Student: The target is a bacterial cytoplasmic protein, or possibly one domain of it. The site lies mostly along its helices and includes a short stretch of loop.

Target sequence: MGEKKDHLKKLSELSEKIMALANSIRQAEKDMESTLRDEIEARDLQNVKERMKAVEETLCVLQEEVGHVEAEHYKKAKETH

Starting minibinder, 81 residues: SFKKLIKLVKKALKQSDDLIDDFDDVIDSQKKLDDDDEELKKNTIKQLKAFRKKFVDIRDVLKDIKKFIKEELEEEEKENN

In silico complex, binder last:
Amino acid sequence: MGEKKDHLKKLSELSEKIMALANSIRQAEKDMESTLRDEIEARDLQNVKERMKAVEETLCVLQEEVGHVEAEHYKKAKETH
Amino acid sequence: SFKKLIKLVKKALKQSDDLIDDFDDVIDSQKKLDDDDEELKKNTIKQLKAFRKKFVDIRDVLKDIKKFIKEELEEEEKENN
Repeated sequence: MGEKKDHLKKLSELSEKIMALANSIRQAEKDMESTLRDEIEARDLQNVKERMKAVEETLCVLQEEVGHVEAEHYKKAKETH
Repeated sequence: SFKKLIKLVKKALKQSDDLIDDFDDVIDSQKKLDDDDEELKKNTIKQLKAFRKKFVDIRDVLKDIKKFIKEELEEEEKENN
């Protein structure tokens, strides 16, 4: 395969992996709320949830930026064909 | 650019490290509880450790993503020179 085709495939795989991590965090937050709400102090639960949301948000921004890099590579490929 | 992607991955890694530390703090607090229900306490700690492990695994994936992005940045720099 050509070098440009491999690059786009790698970026697509990266995007999928990042989204899977974000979904795993979202699901873990729901699971943690349902299983630990009455088992640990509310402050501890809130602190962990806020950090989980921060990681999730950063992954969402990262996934968006991968999309921008993908668009740049696709645009370059069209211009040079 | 890959430069922006690296910054975002590093941010996500730091947030993940802080989250794992928060889990450790909550686990330690749970161990110190003067609670008559030892079985419930043990189950709560077991659940906290399971969530902690999930985020350790997420952090490991983020480290792999960082490595991939660093390699792509280095490759891009070679092509521009």

Tutor: Every structure and outcome here is computed, not measured. Each design is compared with the parent, meaning the best design so far.

Student: Is Q to L at position 47, in the binder's second helix, expected to keep, gain or lose binding?

Tutor: The starting design has no reliable placement on the target, so the glutamine's contacts are unknown. A gain is predicted, making this the parent. Leucine rests against target L36, and that nonpolar pairing may help settle the binder.

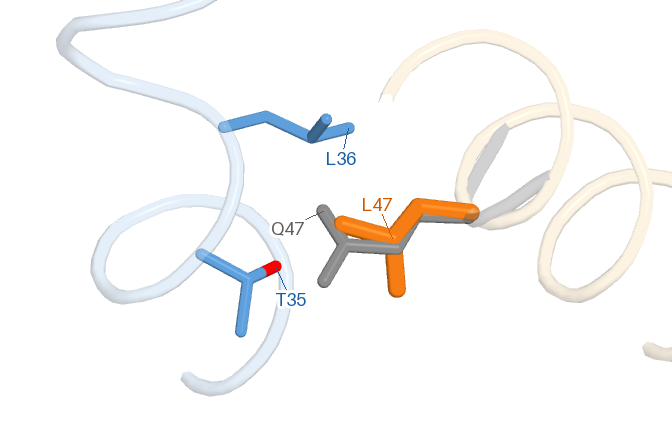
Q to L at position 47 near target T35 and L36, with the old side chain gray, the new one orange and target residues blue. Only one of the repeated predictions is pictured each time, with dashes for its possible hydrogen bonds; the text goes by what most predictions agree on, which may be fewer bonds.

Student: What is the net effect of D to T at position 22, in the first helix?

Tutor: The aspartate forms a salt bridge with target R51. The prediction is a net gain, so the edit stays. Threonine hydrogen-bonds to R51 and touches target N47 and V48. Having both a hydroxyl and a methyl probably suits this partly polar spot.

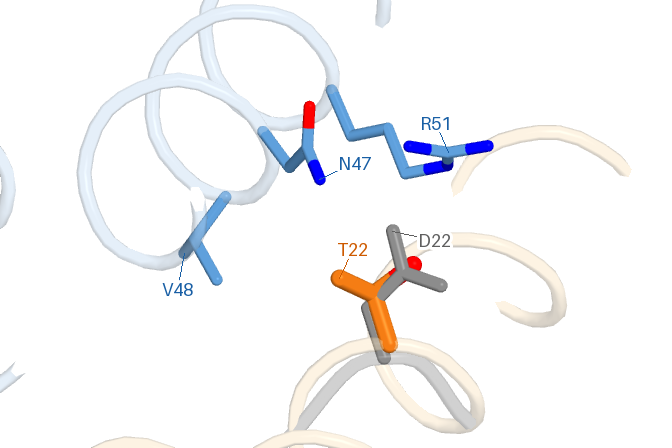
D to T at position 22, with target N47, V48 and R51.

Student: Should I prioritize K to L at position 4 with L to M at position 5?

Tutor: Early in the first helix, the lysine pairs with target E65, and the leucine touches target L62, E65, V66 and V69. Yes, predicted binding rises, and both edits carry forward. The partners stay the same, without the salt bridge. Flexible methionine may fit the largely nonpolar patch better, but neither edit can be credited alone.

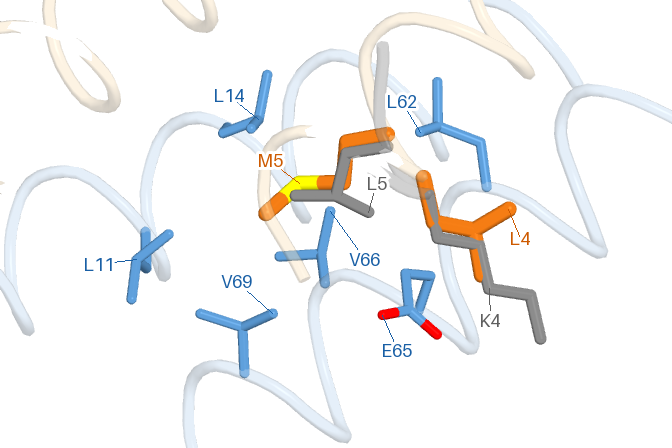
K to L at position 4 and L to M at position 5, with target L11, L14, L62, E65, V66 and V69.

Student: Would you keep S to T at position 16 with E to M at position 72?

Tutor: The serine grazes target V55, while the glutamate, late in the second helix, hydrogen-bonds to target H7 and pairs with target K10. Keep both; modelled binding improves. Threonine still only grazes V55. Methionine lies against target K10 and L11, and binder E75 takes over the salt bridge. Added nonpolar contact may help, though the edits are not separated.

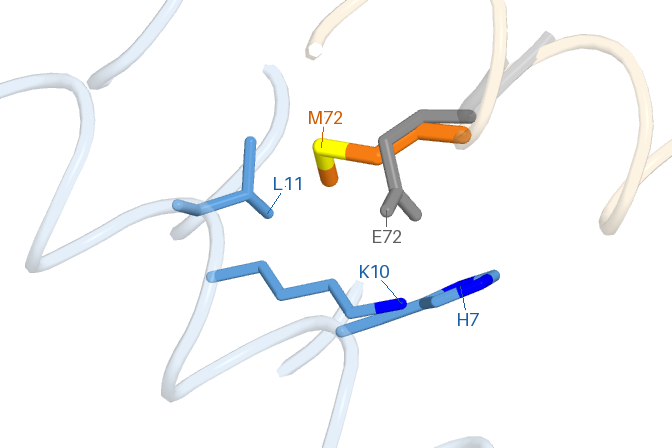
E to M at position 72, with target H7, K10 and L11.

Student: Is L to I at position 4 likely to change binding?

Tutor: The leucine leans on target E65. Binding is expected to hold, and the parent stays. Isoleucine, similar in size and chemistry, makes the same contact.

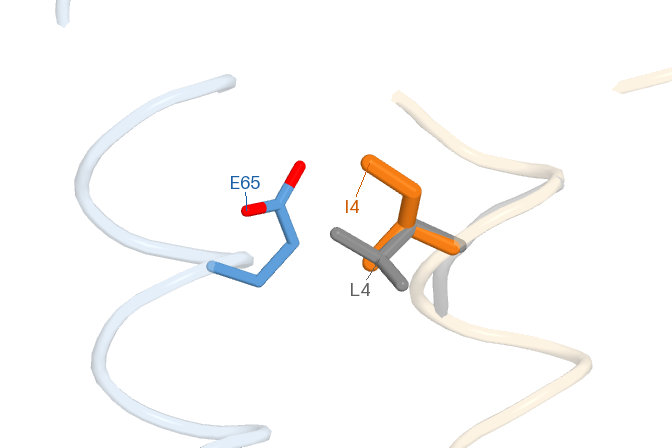
L to I at position 4, beside target E65.

Student: What comes of L to I at position 13 with D to S at position 17?

Tutor: Neither first-helix residue has a lasting target contact. No net effect is predicted, so neither edit is adopted. The replacements also stay clear of the target, which probably explains it.

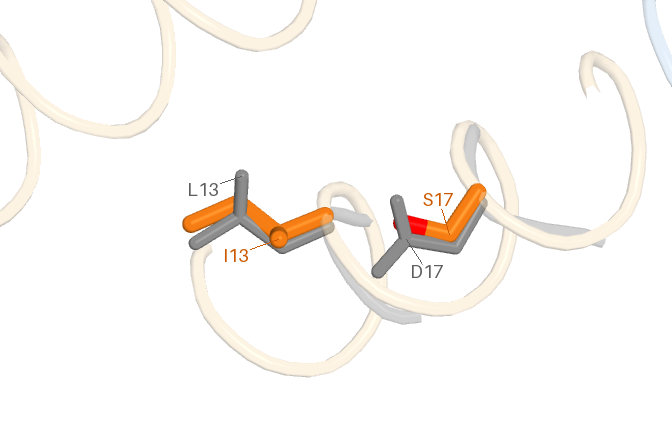
L to I at position 13 and D to S at position 17, with no target residue near enough to draw.

Student: Does F to A at position 23 with F to D at position 55 deserve priority?

Tutor: Binder F23 touches target M32 and V48; binder F55, on the other helix, touches target I25, A28 and M52. Not particularly; predicted binding is about unchanged, and the parent stands. Both positions lose steady contact, but binder F51 picks up target V48 and M52, and binder L48 reaches target I40, perhaps compensating.

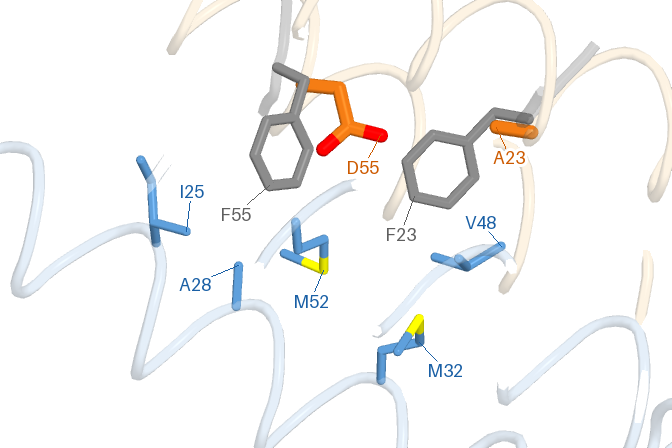
F to A at position 23 and F to D at position 55, with target I25, A28, M32, V48 and M52.

Student: Would you keep or drop L to F at position 62?

Tutor: This second-helix leucine meets target L21. Either way; computed binding hardly shifts, so leucine remains. The ring also reaches target V55 and L59, but more contact brings no evident benefit.

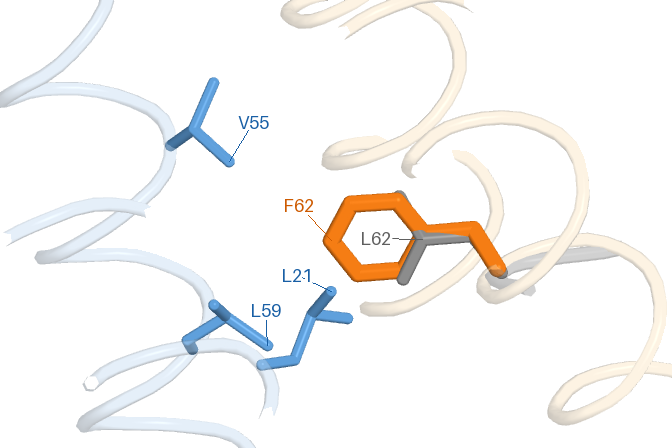
L to F at position 62, with target L21, V55 and L59.

Student: Should I expect M to Y at position 5 with F to W at position 51 to keep, gain or lose binding?

Tutor: The methionine sits among target L62, E65, V66 and V69, and the phenylalanine against target D31, M32 and L36. A large loss is predicted, and the parent stays. The binder can no longer be placed reliably. Both replacements are bulkier, so crowding is plausible, but either or both could be responsible.

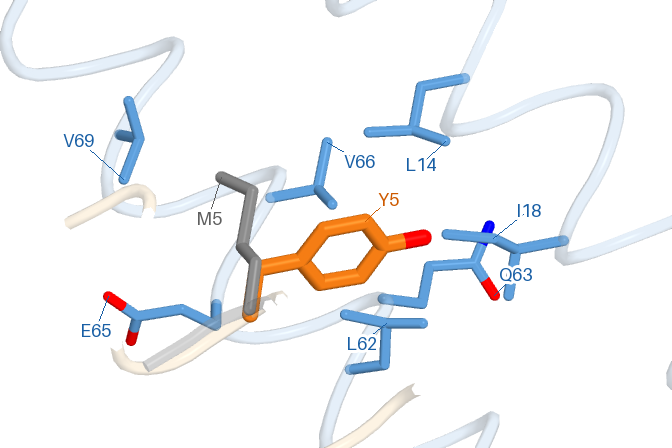
M to Y at position 5, overlaid on the parent's pose, with target L14, I18, L62, Q63, E65, V66 and V69.

Student: What is the net effect of S to K at position 29?

Tutor: This first-helix serine has no consistent target partner. A net gain is predicted, giving a new parent. Lysine forms salt bridges with target E41, in the loop, and D44. Its length and positive charge likely let it use an acidic patch that serine misses.

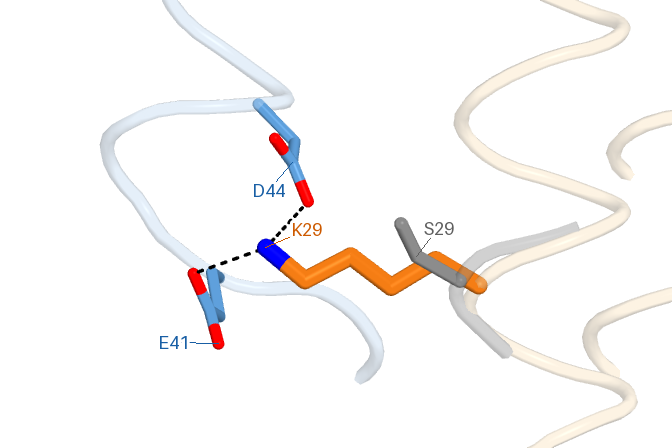
S to K at position 29, with target E41 and D44.

Student: Should I prioritize I to L at position 69?

Tutor: This second-helix isoleucine touches target L14. There is no particular reason to; expected binding is similar, and the parent is unchanged. Leucine keeps the contact and seems to serve equally well.

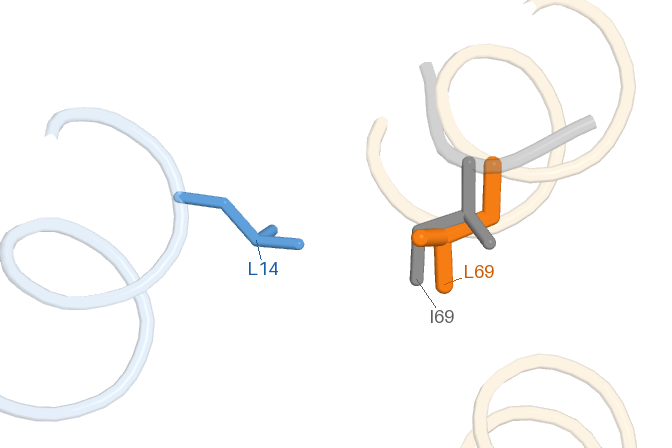
I to L at position 69, beside target L14.

Student: Would you keep A to Q at position 12 with L to M at position 48?

Tutor: The alanine, in the first helix, meets target T58; the leucine, in the second, meets target L36. Drop the pair; predicted binding suffers. Glutamine touches target T58 and L59 and hydrogen-bonds to the backbone of target V55, while methionine retains L36. Fitting a larger polar group there may cost more than the bond repays, though the methionine could also be at fault.

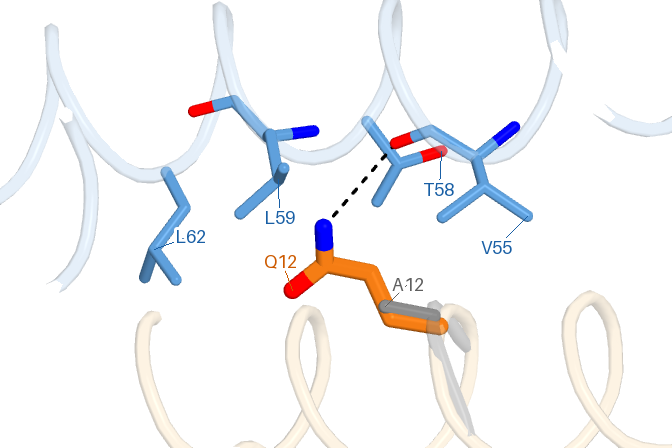
A to Q at position 12, with target V55, T58, L59 and L62.

Student: How is binding expected to fare with F to N at position 23 and F to Y at position 51?

Tutor: Binder F23 contacts target M32, V48 and M52, and binder F51 contacts target A28, D31, M32 and L36. Binding is predicted to hold, so the parent remains. Asparagine only brushes the target, while tyrosine hydrogen-bonds to target D31, T35 and the M32 backbone. These changes may offset each other.

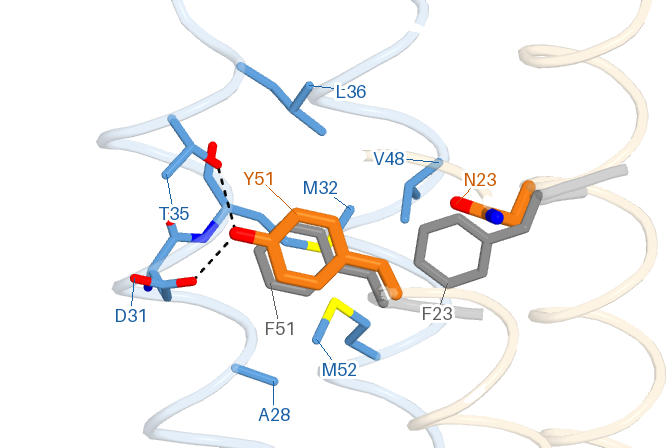
F to N at position 23 and F to Y at position 51, with target A28, D31, M32, T35, L36, V48 and M52.

Student: What is the net result of Q to R at position 15 with F to Y at position 68?

Tutor: The glutamine touches target A54 and V55 and hydrogen-bonds to target T58; the phenylalanine lies on target K10 and L14. No net effect is computed, and neither edit carries forward. Arginine keeps the T58 bond and adds one to the A54 backbone; tyrosine keeps the ring's contacts and bonds to target E13. The new bonds may simply replace bonds to water.

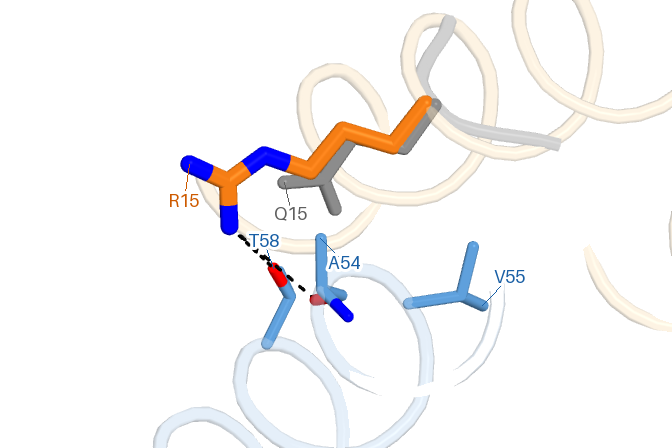
Q to R at position 15, with target A54, V55 and T58.

Student: Is F to H at position 51 worth prioritizing?

Tutor: The phenylalanine covers target A28, D31, M32 and L36. Not especially; modelled binding is much the same, and the parent stands. Histidine gives up A28 but hydrogen-bonds to target T35, and binder K54 pairs with target D31. This mixed surface seems to accept a polar ring.

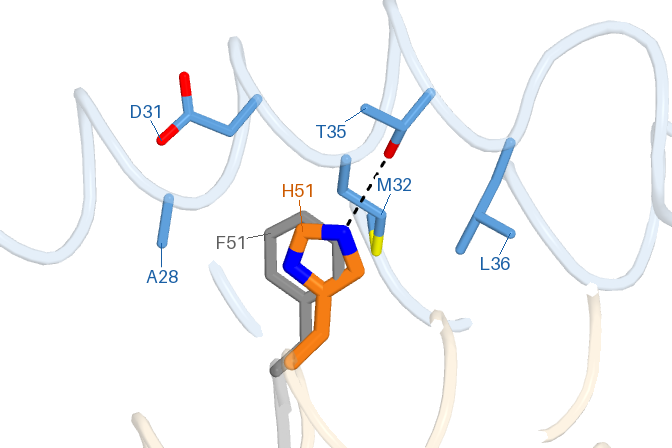
F to H at position 51, with target A28, D31, M32, T35 and L36.

Student: Would you keep or drop L to Y at position 19?

Tutor: This first-helix leucine nestles against target V48, R51 and M52. Drop it; predicted binding falls. Tyrosine has the same partners, but contacts shift elsewhere, with binder I65 losing target L14, for example. The larger ring may nudge the helices out of their fit.

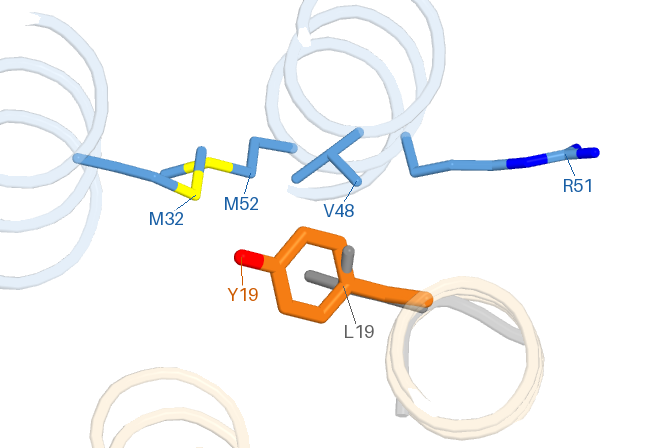
L to Y at position 19, with target M32, V48, R51 and M52.

Student: Is Q to K at position 30 expected to keep, gain or lose binding?

Tutor: The glutamine touches I40 in the target's loop. The design is expected to keep its binding, leaving the parent in place. Lysine instead hydrogen-bonds to the backbone of target E39, apparently an even trade.

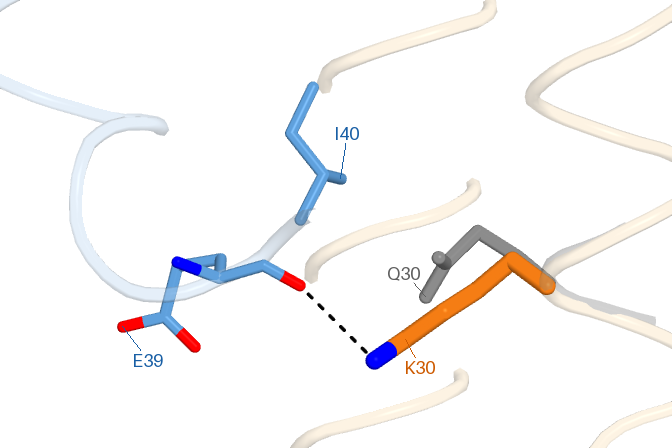
Q to K at position 30, with target E39 and I40.

Student: Which design is best overall?

Tutor: The one carrying binder L4, M5, T16, T22, K29, L47 and M72. It is predicted to bind far better than the start, with a confidently modelled interface.

Final sequence: SFKLMIKLVKKALKQTDDLIDTFDDVIDKQKKLDDDDEELKKNTIKLLKAFRKKFVDIRDVLKDIKKFIKEMLEEEEKENN

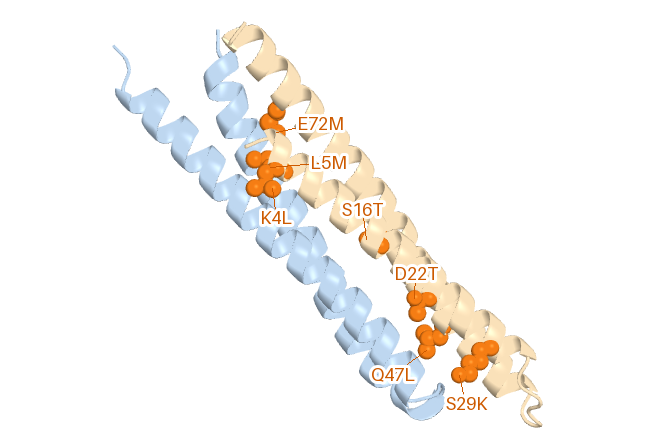
The final complex, with the target pale blue, the binder pale orange and side chains that differ from the start as orange spheres.

Student: What does this target want from a binder?

Tutor: The predictions favor a long, mostly nonpolar face across both binder helices. That includes leucine at 47 against target L36 and leucine at 19 against target V48 and M52. Methionines at 5 and 72 appear to suit the patches around target L62 and L11, though each comes with a second edit. Polar residues are favored where they have specific partners: threonine at 22 by target R51, and lysine at 29 by target E41 and D44.

Binder position 51 accepts phenylalanine or histidine, the rings at 23 and 55 appear dispensable, and extra contacts alone need not help. The predictions argue against tyrosine at 19, against glutamine at 12 combined with methionine at 48, and most strongly against tyrosine at 5 combined with tryptophan at 51.